# A minibinder against the molybdopterin synthase catalytic subunit

A tryptophan on a β-strand is the landmark of this site on the molybdopterin synthase catalytic subunit from Alphaproteobacteria. Around it lie a second tryptophan, a loop tyrosine, a helical methionine and several charged side chains.

Target sequence: MITVTVSAGPIDAEAALARFSRTHEEVGAIVHFLGVMRARSAGRALREIWLEHYPGMCERLLSERAQTIARRFAVTQLAVHHRVGRILPGETIVWVAAAAPHRREAFSAAEAMMDYLKTEAPFWKKEVALDGTSWWVAPRARDEAARRRWEEPARAGTVAAAGDS

Starting binder, 65 residues: MLTKKEKAKAPLIRLFENFFKLSKFTPEEIKALEKMFEKKFKEVGYVVKVDLENRKIEILKELEQ

Predicted starting complex, target first:
């Protein structure tokens, strides 16, 4: 079962986990992760971030990737709740949960989903410093490397992105 | 002409390039994304024409900031 929610309002992770945990007798492991907005980035104190998306498209793309991840790691449930709009330091940006018979698959699915969300997911992040200076943020090289761990180990040719442009 | 403009442009170019790598878009989505990128470039001082299908960004004008 795949659940994707994209919303401007706060994430109630406790309630989300409670709903996610109710149902599956075959589940032996549940993993969940909260991405929290840090008060600093690259040595600068942040006032806020802004996350933009295109409604409908975003949910579709996230759902397609979540389905692929859930099949790959044979998890029984995978859930994503991602915020958009203005987010303040200390607030939860994203909640991801995975349920599987065994812990390795649950951990792998949650991590793979987060690595996708930090790189390929269709969000535009603007960081705003305390002095009002702002800038758009692209995925970092480290985050791209983490995402590539989930590609097939043998061949660069199995990468589905824009190809060898 | 401030470094602010150039610092703001580079991440938008990388985000645009990421969309080539990852995505199958409907025609409606393509038009909307092109407009969204054009608006963001304008916010940072560039009037552009974005052609997502042909993987092109054309800078038409630089605005003073």
């Amino acid at each position: 079962m795949i659940t994707v929610t994209v919303s401007a309002g706060p994430i109630d992770a406790e309630a989300a986990l409670a709903r996610f945990s109710r149902t599956h007798e075959e589940v032996g492991a549940i993993v969940h992760f909260l991405g929290v907005m840090r008060a600093r980035s690259a040595g600068r104190a942040l006032r806020e971030i802004w996350l933009e998306h295109y409604p409908g498209m975003c949910e579709r793309l996230l759902s397609e990737r979540a389905q692929t991840i859930a099949r790959r790691f044979a998890v029984t449930q995978l859930a994503v709740h991602h915020r958009v709009g203005r987010i303040l330091p200390g607030e939860t940006i994203v909640w991801v949960a995975a349920a599987a018979p065994h812990r390795r698959e649950a951990f792998s699915a949650a991590e793979a989903m987060m690595d996708y969300l930090k790189t390929e997911a269709p969000f535009w992040k603007k960081e705003v410093a305390l002095d009002g200076t702002s800038w758009w943020v692209a995925p970092r090289a480290r985050d791209e490397a983490a995402r590539r761990r989930w590609e097939e180990p043998a061949r660069a040719g199995t990468v589905a992105a824009a190809g060898d442009s | 002409m401030l470094t602010k403009k150039e610092k703001a442009k580079a991440p938008l170019i990388r985000l645009f390039e990421n969309f080539f790598k990852l995505s199958k878009f409907t025609p409606e989505e393509i038009k909307a994304l092109e407009k969204m990128f054009e608006k963001k470039f304008k916010e940072v001082g560039y009037v552009v024409k974005v052609d997502l299908e042909n993987r092109k960004i054309e800078i038409l004008k630089e605005l003073e900031q």

The binder lays two helices and their connecting loop across the target's Trp124, Trp136, Tyr54 and Met57. All structures and effects described here come from computation, not experiment. Each variant is made from, and compared with, the best design so far, which I call the reference.

## 1. S23P

What S23P produces is much tighter predicted binding. Ser23, in the binder's loop, has no steady contact, whereas proline rests against the target's Leu61. The ring probably adds nonpolar contact and stiffens the loop, outweighing a lost hydrogen bond from the backbone of binder Lys24 to target Arg60. This variant becomes the reference.

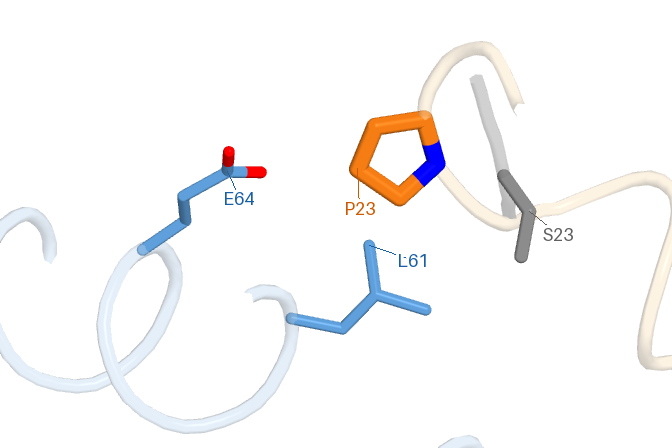
S23P beside Leu61 and Glu64, with the old side chain gray, the new one orange and target residues blue. Dashes in these pictures mark polar contacts in a single prediction; some don't hold up in repeat predictions, and the text doesn't count them.

## 2. N18K/E29D

Against the target, N18K/E29D is predicted to perform far worse than the reference. In the binder's first helix, Asn18 hydrogen-bonds to target Glu144; lysine instead bonds to the backbone of Thr119 and Ala121 and lies against Glu120 and Pro139. Binder Lys21 also loses its salt bridge to Glu144. In the second helix, Asp29 gives up the contact with target Tyr54. This variant cannot divide the blame between the changes.

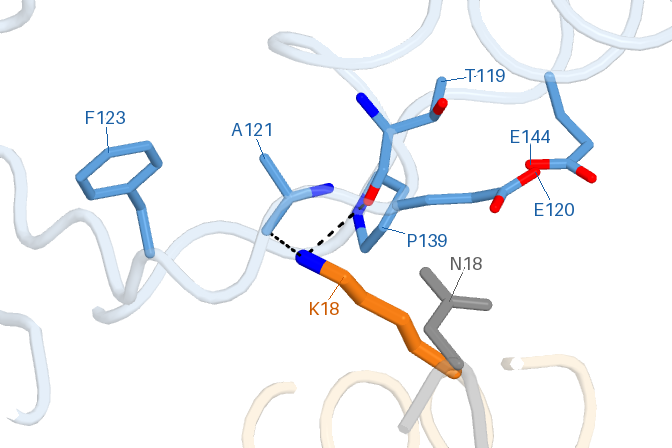
N18K among target Thr119, Glu120, Ala121, Phe123, Pro139 and Glu144.

## 3. E29D

With E29D alone, the modelled interface binds worse. Aspartate keeps the salt bridge to target Arg60 and the packing on Met57 but, one methylene shorter, misses Tyr54. Reach therefore seems to matter here. The loss is smaller than with N18K/E29D, suggesting that Lys18 added to that penalty.

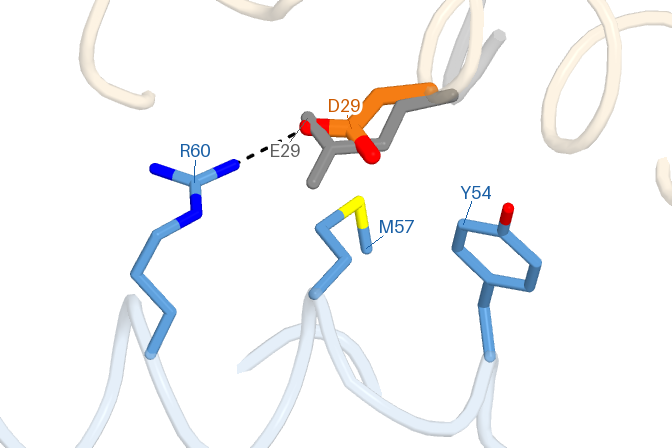
E29D with target Tyr54, Met57 and Arg60.

## 4. N18E

My guess from the model is that N18E greatly weakens binding. The variant finds no reliable placement, so there are no new contacts to read. Replacing a hydrogen-bond donor with an acid near target Glu144 and Glu120 could cause repulsion. Since lysine did not seem to help either, this spot may suit a short, neutral side chain.

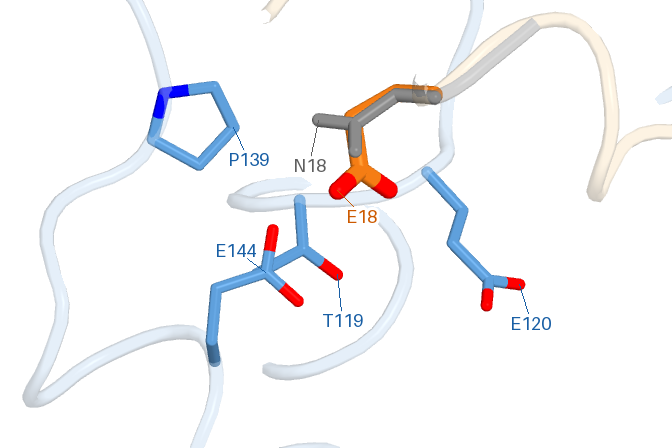
N18E laid onto the reference pose, near target Thr119, Glu120, Pro139 and Glu144.

## 5. E28K

E28K produces essentially unaltered predicted binding. Glutamate and lysine both merely graze target Tyr54 from the binder's second helix, which probably explains why reversing the charge matters so little. The reference keeps Glu28.

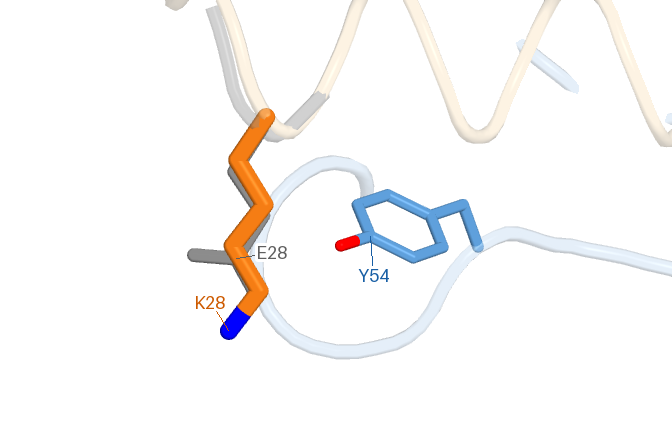
E28K beside target Tyr54.

## 6. K21R/K40Y

The K21R/K40Y variant is expected to perform on par with the reference. In the first helix, Arg21 repeats the lysine's packing on target Glu120, its salt bridge to Glu144 and its proximity to the like-charged Arg147. In the second, Tyr40 still lies against target Trp124 and Trp136, and exchanges the salt bridge to Glu52 for a hydrogen bond and packing. Each seems to do its predecessor's job, though opposing effects could cancel. Neither is kept.

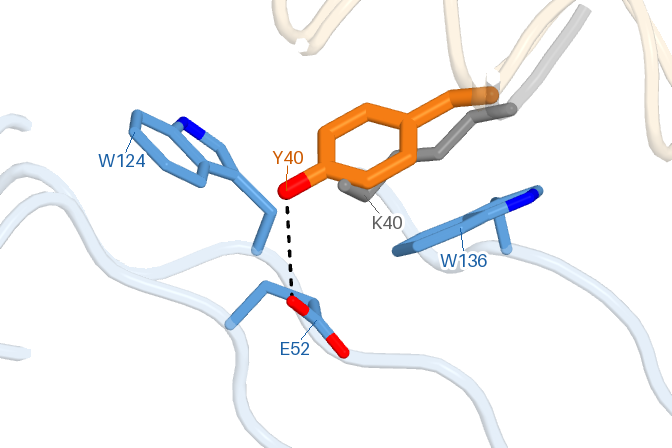
K40Y with target Glu52, Trp124 and Trp136.

## 7. A32G

For A32G, the computed interface binds about the same. The methyl group of Ala32, in the second helix, sits against target Tyr54, while glycine hardly reaches it. That small contact apparently contributes little, and alanine stays.

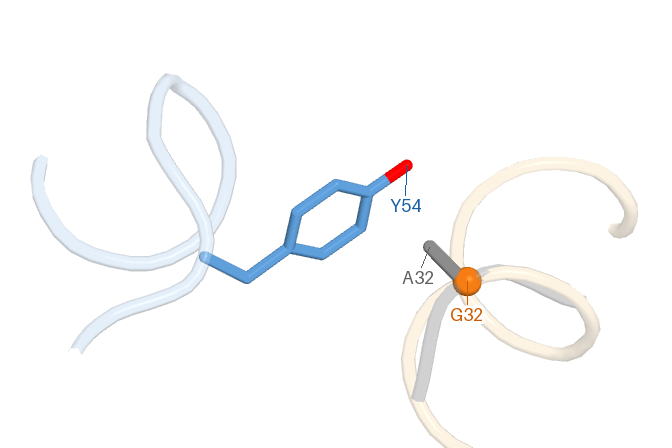
A32G next to target Tyr54.

## 8. L12F

I expect L12F to weaken binding severely. Leu12, in the first helix, nestles against target Trp136, but with phenylalanine the model cannot place the binder convincingly. The larger, rigid ring may not fit, although without a trustworthy pose that remains conjecture.

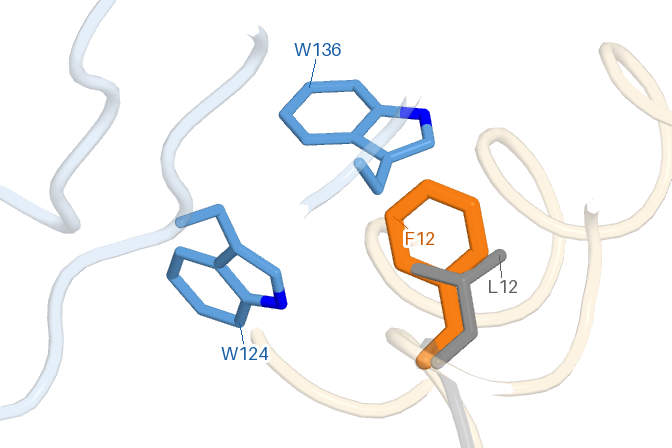
L12F superimposed on the reference pose, with target Trp124 and Trp136.

## 9. L15Y

What L15Y produces is weaker predicted binding. Leu15, in the first helix, contacts target Ala138. Tyrosine adds Trp124 and Val137, along with hydrogen bonds to the backbone of Lys125 and Val137. These richer contacts do not explain the loss; perhaps burying the hydroxyl or accommodating the ring costs more than it returns.

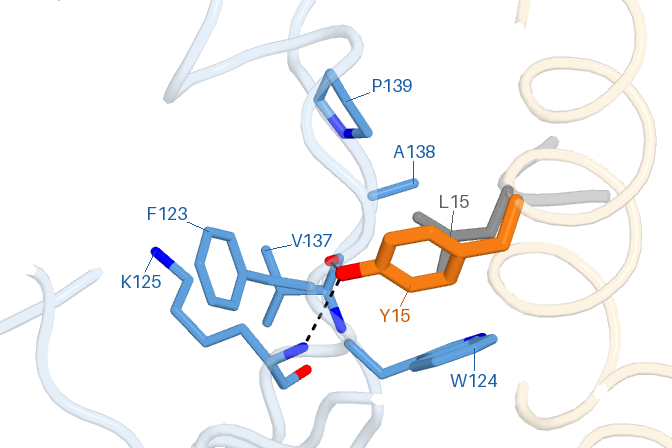
L15Y among target Phe123, Trp124, Lys125, Val137, Ala138 and Pro139.

## 10. K40R

Against the target, K40R is predicted to do far worse than the reference, and it yields no dependable pose. Binder Lys40 lies along target Trp124 and Trp136 and pairs with Glu52. Arginine keeps the charge, and bulk alone is a poor explanation because tyrosine was accommodated. The guanidinium's geometry may be unsuitable, but the contacts cannot tell us.

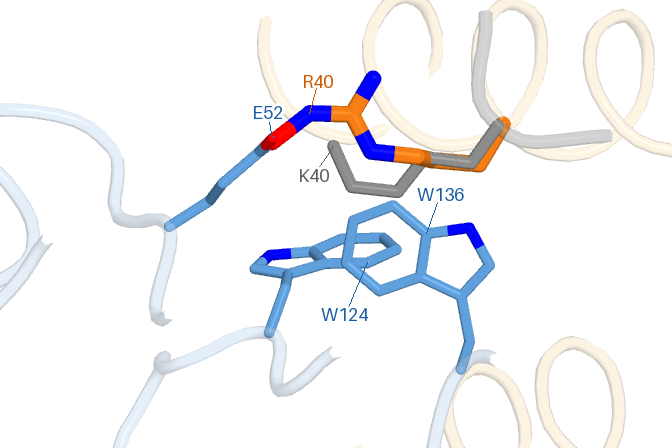
K40R with target Glu52, Trp124 and Trp136.

## 11. F19L

For F19L, the modelled interface binds better. Phe19, in the first helix, presses on target Pro122 and Trp124, whereas leucine only brushes Trp124. Meanwhile binder Leu15 gains contact with that tryptophan, so the smaller residue may let the helix settle more comfortably. F19L joins S23P in the reference.

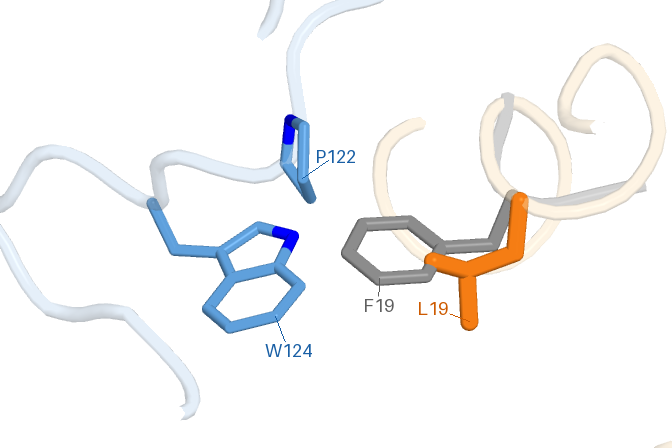
F19L beside target Pro122 and Trp124.

## 12. K7Q/E29D

My guess from the computation is that K7Q/E29D weakens binding. Position 7, in the first helix, has no lasting target contact as either lysine or glutamine. Asp29 again holds target Met57 and Arg60 but loses Tyr54. As E29D was unfavorable on its own, it is the likely cause.

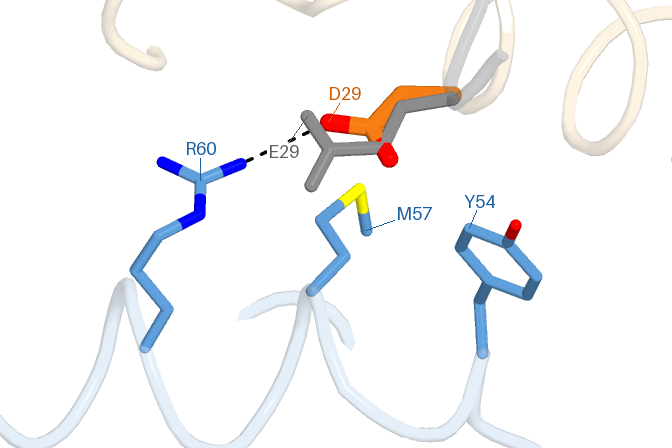
E29D with target Tyr54, Met57 and Arg60.

## 13. R14A/N18K

R14A/N18K produces much weaker predicted binding. Both changes lie in the first helix, where Arg14 leans on target Ala138 and alanine scarcely touches it. Asn18 only skims the target in this reference, while Lys18 again bonds to the backbone of Thr119 and Ala121. The disturbance spreads, with binder Leu15 shifting from Ala138 to Pro139 and binder Glu29 leaving Tyr54. Neither change is isolated, but Lys18 is again present in a large loss.

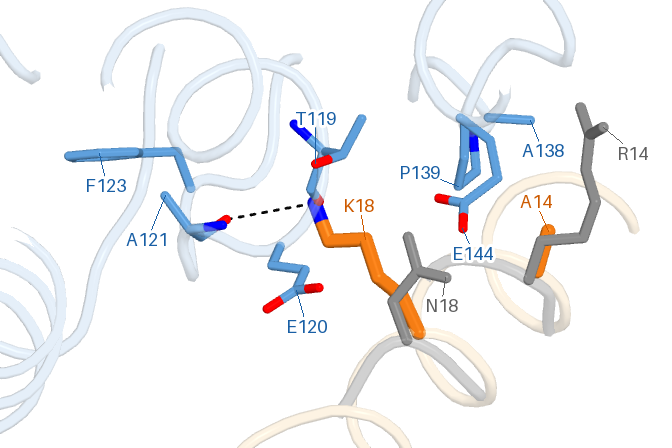
R14A/N18K near target Thr119, Glu120, Ala121, Phe123, Ala138, Pro139 and Glu144.

## 14. F25L/E29W

The F25L/E29W variant is predicted to outperform the reference. In the binder's loop, Leu25 largely gives up the phenylalanine's contact with target Met57. Trp29 forfeits the salt bridge but spreads across Tyr54, Met57 and Arg60. Binder Leu22 moves from Glu120 to the nonpolar Leu61 and Pro122, and Leu19 now sits against Trp124. The smaller leucine may make room for the indole, though neither change can be credited alone. Both are carried forward.

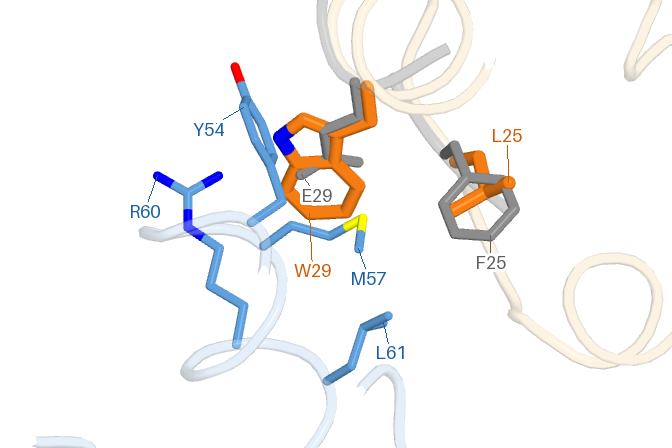
F25L/E29W with target Tyr54, Met57, Arg60 and Leu61.

## 15. I13L

With I13L, the computed interface binds much as before. Neither side chain at this first-helix position makes steady contact with the target, and binder Lys21 slipping off Glu120 has no evident cost. Ile13 is retained.

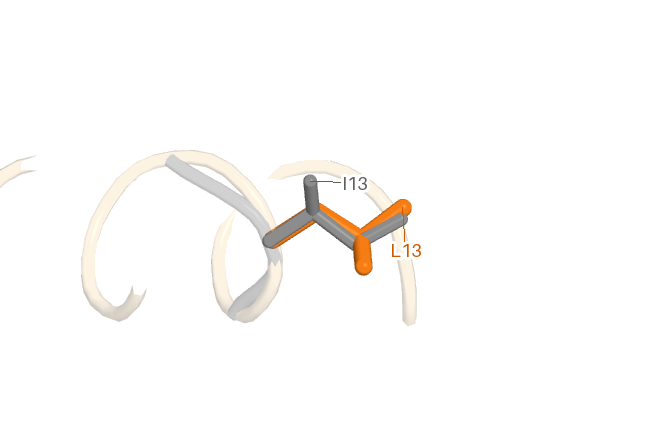
I13L, with no target residue near enough to draw.

## 16. L33F/E43D

I expect L33F/E43D to weaken binding greatly. In the second helix, Phe33 touches target Met57 and Trp124 just as leucine does, but binder Leu22 loses Leu61 and Pro122, possibly through crowding. Asp43 loses the glutamate's salt bridge to target Lys126 and its hydrogen bond to Trp136, presumably for lack of reach. Either change could be responsible, or both.

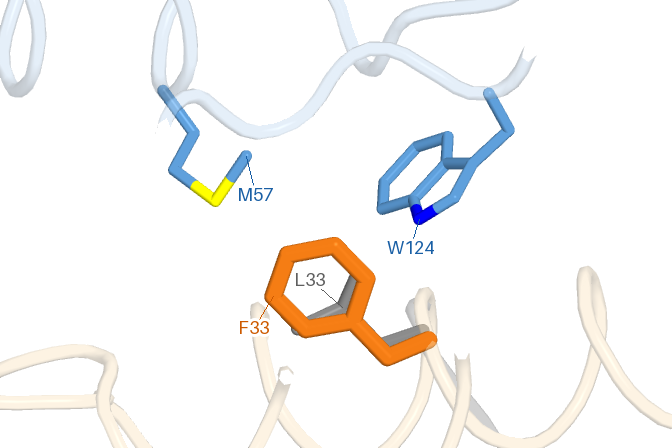
L33F with target Met57 and Trp124.

## 17. K40L

What K40L produces is weaker predicted binding. Leucine keeps target Trp136 but loses Trp124 and the salt bridge to Glu52. Lysine and tyrosine both span the tryptophans and offer Glu52 a polar tip, so that combination seems useful, although arginine shows that length and polarity are not enough.

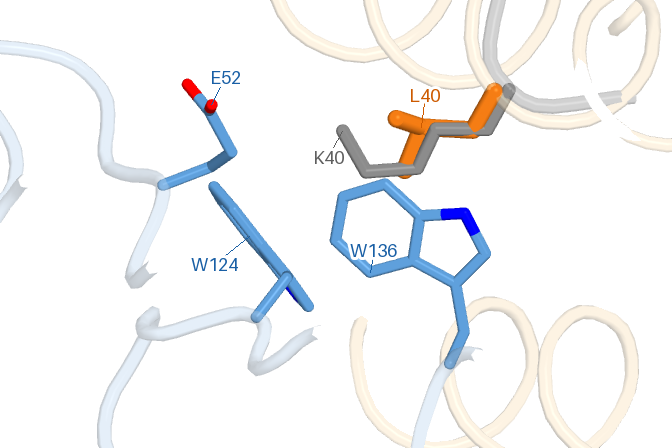
K40L with target Glu52, Trp124 and Trp136.

## 18. A32V/F37H

Against the target, A32V/F37H is predicted to fare far worse than the reference. In the second helix, Val32 still meets target Tyr54, but the more polar His37 loses the phenylalanine's hold on Trp124. Binder Met36 also leaves Tyr54, and Pro11 leaves Trp136. I suspect the histidine, but a β-branched valine could also disturb the helix, and the two are not separated.

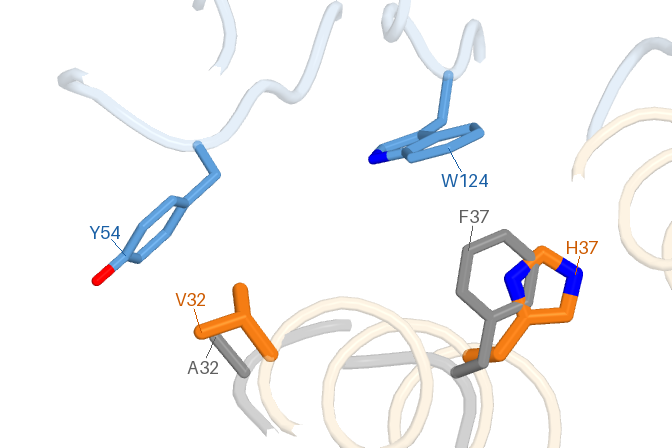
A32V/F37H with target Tyr54 and Trp124.

## The final design

The best design is variant 14, which carries F19L/S23P/F25L/E29W. It is predicted to bind far better than the starting design, and its interface is modelled with confidence.

Final binder: MLTKKEKAKAPLIRLFENLFKLPKLTPEWIKALEKMFEKKFKEVGYVVKVDLENRKIEILKELEQ

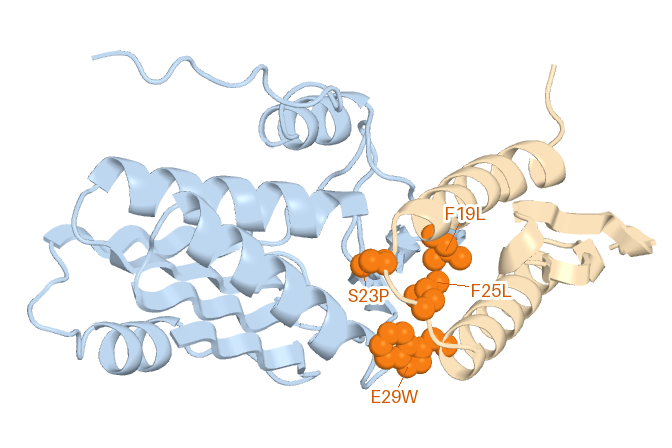
The final complex, with the target pale blue, the binder pale orange and side chains that differ from the start as orange spheres.

## What the target asks of a binder

The predictions favor a well-fitted nonpolar surface around target Trp124, supplied by binder Leu15, Leu19, Leu33, Met36 and Phe37, with Pro11 and Leu12 against Trp136. Leucine is preferred to an aromatic ring at binder positions 12, 15 and 19, so extra contacts are no guarantee of improvement.

In the binder's loop, the predictions favor proline at 23, which joins Leu22 on target Leu61. Position 29 seems to need enough reach for target Tyr54 as well as Met57 and Arg60, and tryptophan paired with Leu25 does best, even without a salt bridge.

Among the binder's polar residues, the models favor keeping Lys40 against both tryptophans and Glu52, with tyrosine a possible substitute. They also retain Glu43 opposite target Lys126, a basic residue at 21 opposite Glu144, and neutral Asn18. Positions 13 and 28 tolerate the changes tried, as does 32 with glycine. The predictions argue against a long charged side chain at 18, aspartate at 29, and arginine or leucine at 40. R14A, L33F, E43D, A32V and F37H also deserve caution, though each was seen only in combination.